# Nanobody mutations at a helical site on an AAA+ ATPase domain

The site on this AAA+ ATPase domain-containing protein posed a mixed chemical problem: its helices placed acidic and basic side chains among small nonpolar patches, beside a loop with exposed backbone. A nanobody had to cover the patches while accommodating both kinds of charge. All structures and binding outcomes here were computed, not measured.

Target sequence: MNPVPQLEPLLKQLRLSGILDSLDARNRQAIEAKLAYTDFLALLVQDEIARRDQRQFAQRLRKAQVIGDKTLERFDYTHSPSVNHALIAELATCRFVTEHSSVLIAGPTGTGKSHLVQSLCHCALRAGHEVLFISHTKLLAQLQAARATDTFERKLRQLARIDVLAIDDFGLRPMRSPQDEDFHDLIDARYERTTSLLTSNLHFDEWGAAFPNKLMGAATLDRLRDGAYRIVLDGETRRKPRPMPESTSAARIPPATLQAAR

Starting nanobody: QVQLVESGGGLVQPGGSLRLSCAASGFIYRINSMGWYRQAPGKQRELVARFFRDLPTYYADSVKGRFTISGDNAKNTVYLQMNSLKPEDTAVYYCNALARTAGSPNGSYDYWGQGTQVTVSS

Predicted complex (target, then binder):
Amino acid sequence: MNPVPQLEPLLKQLRLSGILDSLDARNRQAIEAKLAYTDFLALLVQDEIARRDQRQFAQRLRKAQVIGDKTLERFDYTHSPSVNHALIAELATCRFVTEHSSVLIAGPTGTGKSHLVQSLCHCALRAGHEVLFISHTKLLAQLQAARATDTFERKLRQLARIDVLAIDDFGLRPMRSPQDEDFHDLIDARYERTTSLLTSNLHFDEWGAAFPNKLMGAATLDRLRDGAYRIVLDGETRRKPRPMPESTSAARIPPATLQAAR
Amino acid sequence: QVQLVESGGGLVQPGGSLRLSCAASGFIYRINSMGWYRQAPGKQRELVARFFRDLPTYYADSVKGRFTISGDNAKNTVYLQMNSLKPEDTAVYYCNALARTAGSPNGSYDYWGQGTQVTVSS
């Protein structure tokens, strides 16, 4: 007896919708191409894996809150013509995520900081990482709301475990106590464990001005700067040249570390 | 489980050509990008060329127009065609792949080949 009519409810019970949707077409293909039984099974399993990867990607993308067209292939280099393309190519590998290295992006309005950080978020999403893109102001508001509802530790842990936390417009407004403490606790929980991306209109040496407590600011920034990739986006506009706090034209190139074949 | 196997290095005269290949083996769910790095004695490793699944191919300025990276997705293989070789191209060339595998549940990992020597001398 042919068991094919009885497979549908079993595939539904096992939640194998990728196999269920492709079964008829793959069966015809297997018959026409005279595939071995194991080749046919491999095609079905690959279809299920692809379906699950697409669903997981869609979930990660929705949670990330990135704008869908802020991808790297759409980044307008004419607004930041001095950008280091080798560095961008290295960051596009998303190796910085597995290194748990921060990426710090500074530059004036109109140079593409928010687009670039979101482009890196898209790269990370495509590589299978969880991402959240959020403004500095909104991040602080979420932490304050969590204090008011006695859920601060749970919220902190949630934000601390996200593979890539992209914080846009850092220091647009100076923080007020206890926001600097909340922000420090988050950065400390993420330090050497997960990756943080920050954009700011402030030069890197001005970031301390965002902190009301200068000792807290120094401790927080020390963690962010440790091993960080630094990108300066200074457009070739008709504006005066901006004094650069650090001329970083080369990425931190990963050490020649052999990724173990396991 | 996952291995990158490089081949095609060797000794060549200036102006000559070599073709490097790098085949990825093992169970690889998705390759996000593959490329070539090189490291000359006393220098840091540098990116030479990289093929991305969803982005334009990258070439270092020093090799642009002389080197061509290509891939065969069906074979999980990347090639580097190196023409008009110069003594400055002498280095160990490393294949690198960023790939997601069944053993990498939380994202993609780097995989590196063992390196292949390219020597350009008269």

Numbering runs sequentially along each chain, without an antibody scheme. Every mutation was in the nanobody, and each variant was built on and compared with the incumbent, the best design so far.

(1) Isoleucine replaced Phe52 and phenylalanine replaced Leu55 in CDR2. Phe52 had rested on target Ala89 and Ala92, and Leu55 on target Leu72 and Glu73. Predicted binding was much weaker. No reliable pose emerged, suggesting that side-chain shape mattered here as well as hydrophobicity.

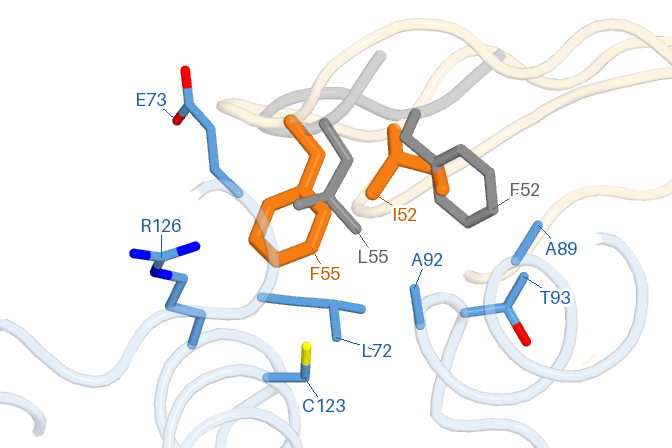
Phe52 to isoleucine and Leu55 to phenylalanine near target Leu72, Glu73, Ala89 and Ala92, with old side chains gray, new ones orange and target residues blue. These views use one predicted model apiece and draw its polar contacts as dashes; the text follows the consensus of the predictions, so the two can differ.

(2) Lysine was tried in place of CDR2 Asp54, which had grazed target Glu73 and Arg126. The mutation was expected to reduce affinity sharply. The complex could not be modelled with confidence; repulsion between lysine and Arg126 was a plausible cause.

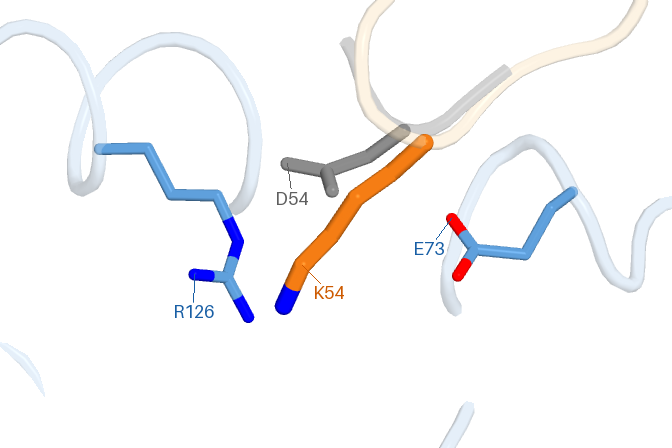
Asp54 to lysine, with target Glu73 and Arg126.

(3) CDR3 received leucine in place of Ala102, which had no stable contact, and arginine in place of Asn106, whose backbone had hydrogen-bonded to target His129. Predicted binding was stronger, and this variant became the incumbent. In a shifted pose, Leu102 met target Ile49 and Arg106 formed a salt bridge with target Asp163. Nanobody Tyr29 and Asn32 also gained hydrogen bonds, to target Asp53 and the Arg126 backbone respectively. Either mutation could have been responsible.

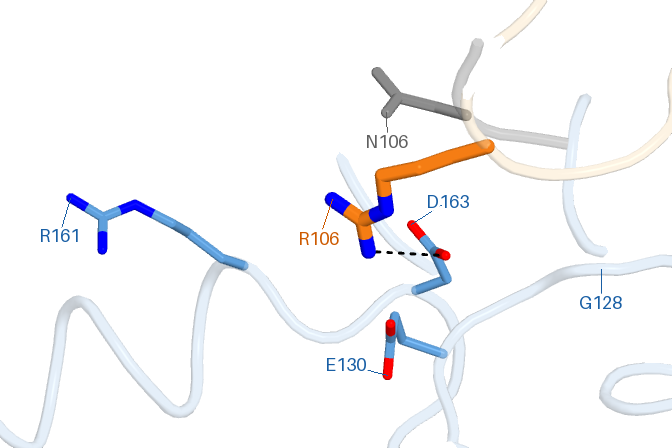
Asn106 to arginine, with target Glu130 and Asp163.

(4) Valine replaced CDR1 Asn32, removing the side chain of a residue that had hydrogen-bonded to the backbone of target Arg126. A large reduction in affinity was expected. Val32 made no lasting contact, and nanobody Gly107 lost its backbone bond to target Gly128. A new salt bridge from nanobody Asp54 to Arg126 apparently could not offset these losses.

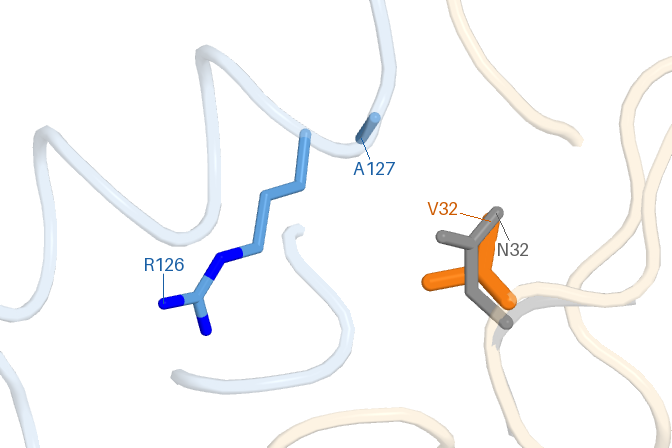
Asn32 to valine, with target Arg126 and Ala127.

(5) This variant carried asparagine in place of CDR1 Ser33, which had no regular partner, and glutamate in place of Asp54, which lay against target Arg126. The pair was expected to enhance affinity and was kept. Asn33 packed against target Thr93, while Glu54 added a salt bridge to Arg126. Longer side chains probably helped span the gaps, although their contributions were not separated.

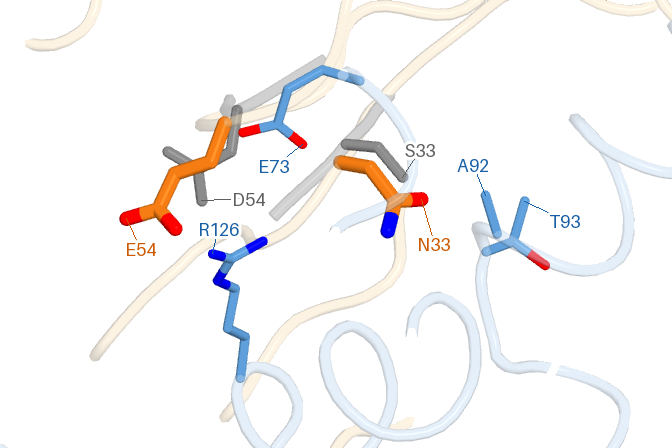
Ser33 to asparagine and Asp54 to glutamate, with target Thr93 and Arg126.

(6) Asparagine was introduced in place of Ser104, a CDR3 residue without a persistent contact. Predicted binding strengthened, making this the new incumbent. Asn104 likewise stayed clear of the target, but nanobody Asn32 now touched target Ala127 and the Ser108 backbone hydrogen-bonded to target His129. Any benefit was presumably indirect, perhaps through loop conformation.

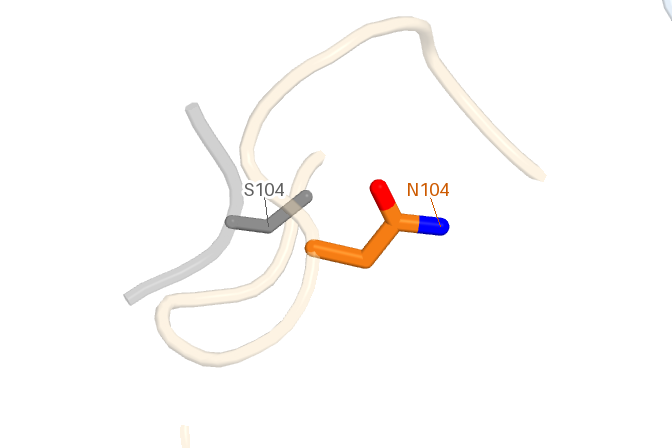
Ser104 to asparagine, with no target residue near enough to draw.

(7) Alanine took the place of CDR3 Asp110, which had packed against target Arg95 and formed a salt bridge with it. Predicted binding became far weaker. No dependable pose remained, probably because a methyl group could supply none of aspartate's polar interactions.

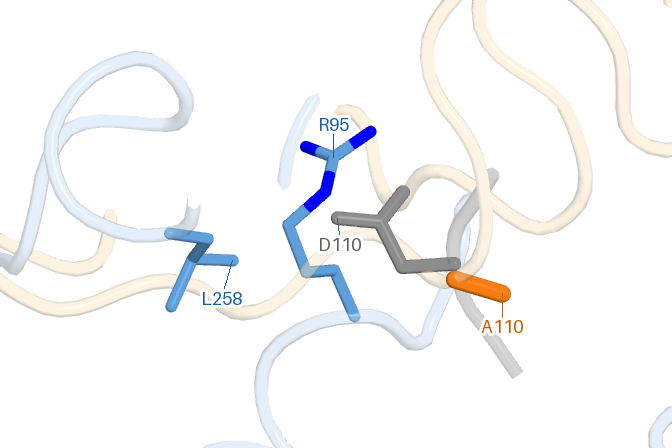
Asp110 to alanine, overlaid on the earlier pose, with target Arg95 and Leu258.

(8) Arginine replaced CDR2 Tyr58, which had covered target Ala86 and Ala89, and phenylalanine replaced CDR3 Tyr109, which had leaned on target Thr98. Together they were expected to reduce affinity greatly. The nanobody adopted a different pose, with Arg58 contacting target Ala33, Leu35 and Asp39, and Phe109 unengaged. The alanine patch may have suited a ring better than a charge.

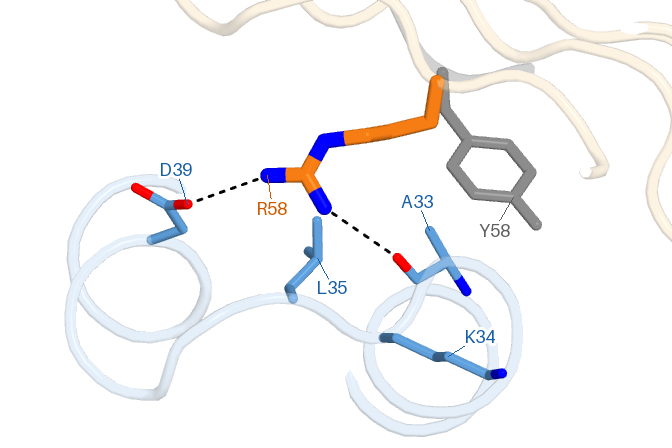
Tyr58 to arginine, with the old binder overlaid on the new pose beside target Ala33, Leu35 and Asp39.

(9) Aspartate returned in place of Glu54, which lay against target Arg126, and asparagine replaced Asp110, the salt-bridge partner of target Arg95. Predicted binding was essentially unchanged, and the incumbent stayed. Asp54 still touched Arg126. Asn110 packed against Arg95 and hydrogen-bonded to target Thr98 and the Thr93 backbone, suggesting that neutral polar contacts could substitute for the salt bridge.

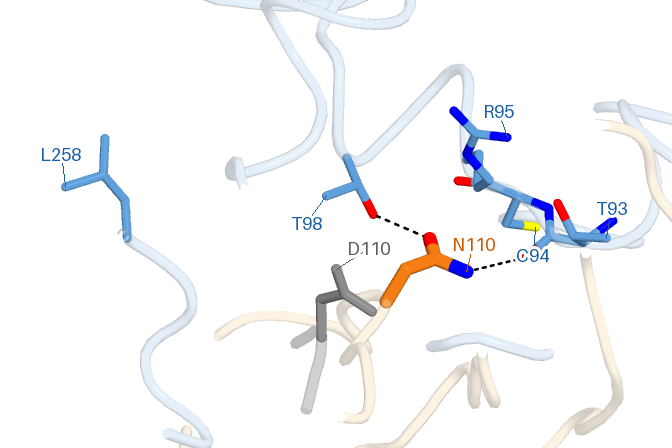
Asp110 to asparagine, with target Thr93, Arg95 and Thr98.

(10) Glycines replaced Glu54, next to target Arg126, and CDR3 Leu98, which had rested on target Thr93. Much weaker binding was predicted. The variant had no credible pose, possibly because it lost two packing side chains and gained backbone flexibility.

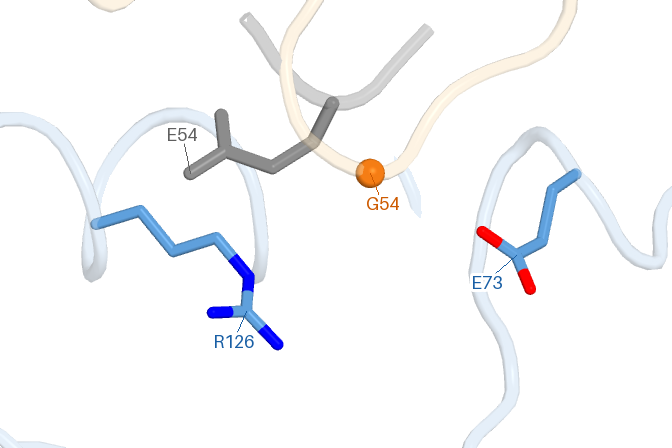
Glu54 to glycine, with target Glu73 and Arg126.

(11) Leucine stood in place of Tyr58, from the target's Ala86 and Ala89 patch, and asparagine in place of CDR3 Ser108. The serine had hydrogen-bonded to target Ala127 through both backbone and side chain, and to His129 through its backbone. Affinity was expected to fall steeply. Leu58 reached only Ala89, Asn108 bonded to target Thr98 instead, and the bond from nanobody Gly107 to target Gly128 disappeared. Both reduced packing and disrupted loop pairing may have contributed.

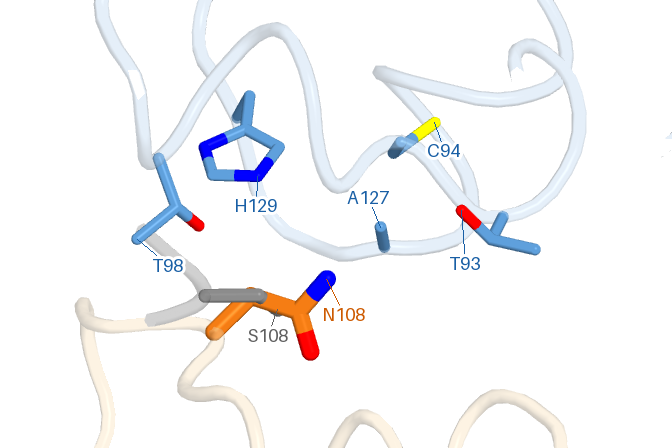
Ser108 to asparagine, with target Thr98, Ala127 and His129.

(12) Lysines replaced Leu55, which had packed against target Leu72 and Glu73, and Arg106, by now paired with target Glu130. Predicted binding was far weaker. The pose could not be established. Since position 106 kept its charge, placing lysine against nonpolar Leu72 was the likelier problem, though this was not tested alone.

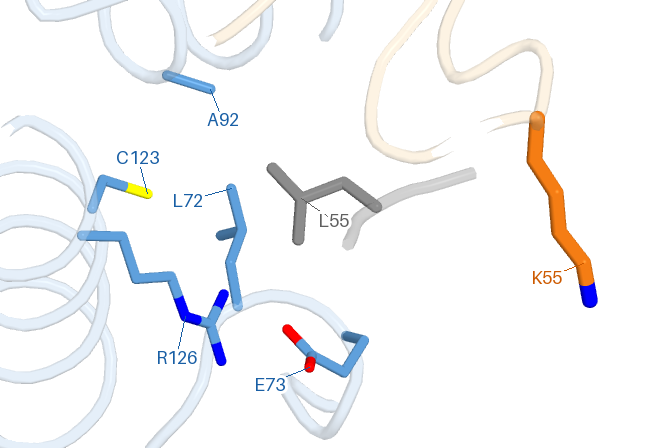
Leu55 to lysine, overlaid on the earlier pose, with target Leu72, Glu73 and Arg126.

(13) Methionine was the sole mutation, in place of Ser108, the partner of target Ala127 and His129. It was expected to reduce affinity. Met108 still touched Ala127, but the serine's hydrogen bonds vanished, as did the contacts of nanobody Arg100 and Gly107 with target Gly128. A small hydroxyl-bearing residue apparently let the two backbones pair closely.

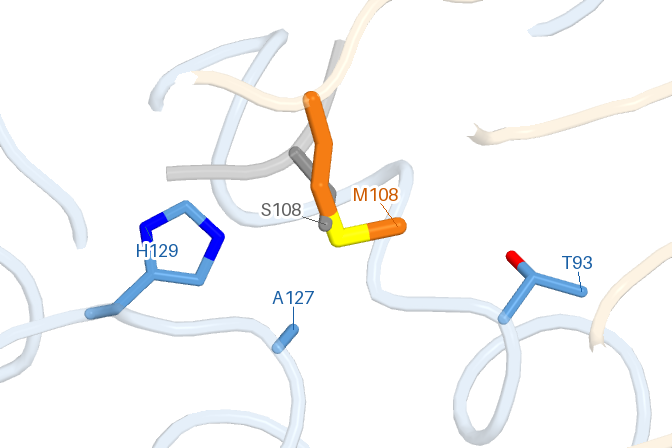
Ser108 to methionine, with target Thr93, Ala127 and His129.

(14) Tyrosine replaced CDR2 Arg50, which had lain on target Thr93 near the like-charged Arg95, and leucine replaced Arg106, the partner of target Glu130. Predicted binding weakened greatly. The nanobody docked differently, with Tyr50 hydrogen-bonding to target Gln29 and Leu106 lacking a partner. Any relief of repulsion seemed outweighed by the lost contacts.

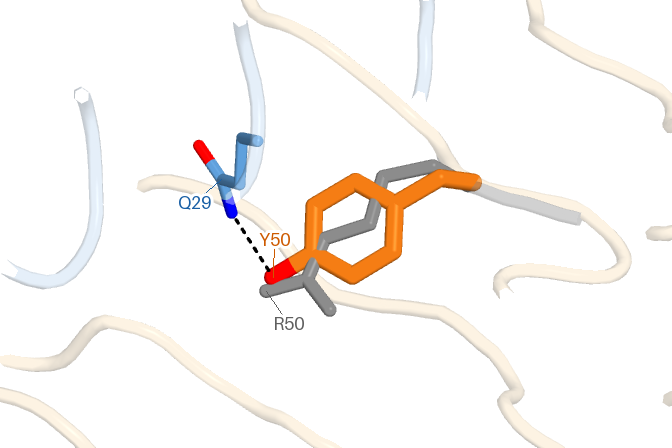
Arg50 to tyrosine, with the old binder overlaid on the new pose beside target Gln29.

(15) The mutations were tryptophan in place of CDR1 Tyr29 and glycine in place of Asp110. Tyr29 had touched target Ile49 and hydrogen-bonded to Asp53, while Asp110 had paired with target Arg95. The combination was expected to reduce affinity severely. In a shifted pose, Trp29 kept only Ile49 and Gly110 had no stable contact. Nanobody Tyr37 and Asn96 also lost their bonds to Arg95, suggesting that this polar cluster depended on position 110.

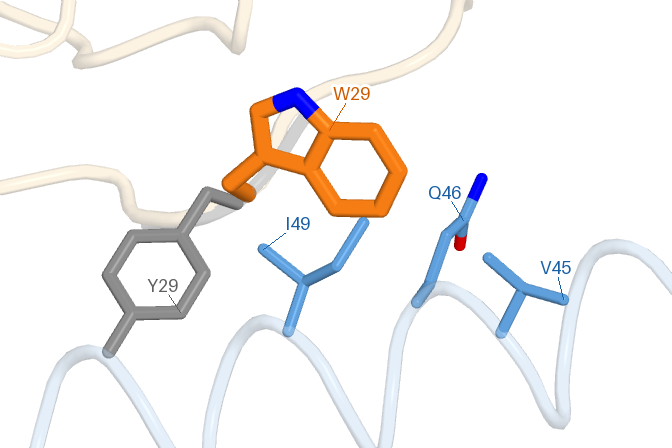
Tyr29 to tryptophan, with the old binder overlaid on the new pose beside target Val45, Gln46 and Ile49.

(16) Aspartate replaced Tyr29, beside target Ile49 and Asp53, and valine replaced Ser108, which had bonded to target Ala127 and His129. Binding was predicted to be much weaker. The pose moved, Asp29 disengaged, Val108 only brushed the target, and nanobody Arg30 lost its salt bridge to Asp53. Repulsion between the aspartates probably compounded the loss of the serine's bonds.

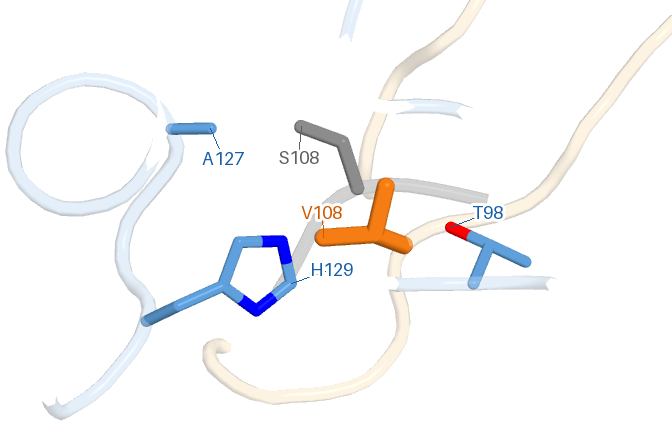
Ser108 to valine, with target Thr98, Ala127 and His129.

Variant 6 was the best design overall, carrying Asn33, Glu54, Leu102, Asn104 and Arg106. Its interface was modelled with confidence, and its predicted binding was much stronger than that of the starting nanobody.

Final nanobody: QVQLVESGGGLVQPGGSLRLSCAASGFIYRINNMGWYRQAPGKQRELVARFFRELPTYYADSVKGRFTISGDNAKNTVYLQMNSLKPEDTAVYYCNALARTLGNPRGSYDYWGQGTQVTVSS

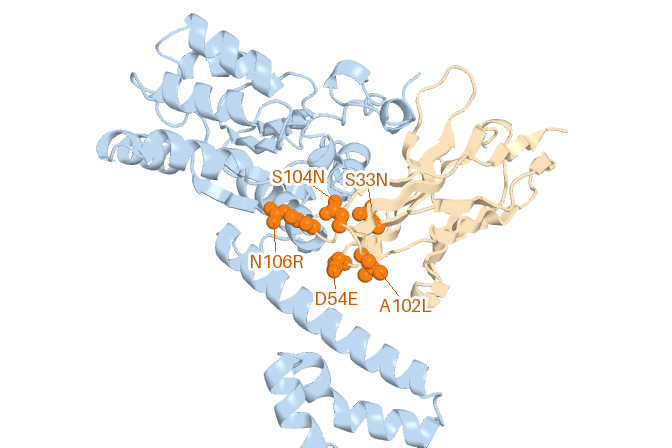
The final complex, with the target pale blue, the nanobody pale orange and side chains that differ from the start as orange spheres.

The predictions favored polar partners for the target's charges: nanobody Tyr29, Arg30 and Arg100 at Asp53, Arg106 near Glu130, and an acidic residue at position 54 beside Arg126. Target Arg95 was best served by Tyr37, Asn96 and either aspartate or asparagine at position 110. Along the target loop following Ala127, the models favored Gly107 and Ser108 for backbone pairing, with Asn32 nearby. They also favored keeping Phe52, Leu55, Tyr58 and Leu98 over the helical surface around target Leu72, Ala86, Ala89, Ala92 and Thr93, although mutations at these positions were tested only in pairs. The clearest predicted liabilities were lysine at 54, valine at 32, a larger side chain at 108 and loss of the polar side chain at 110.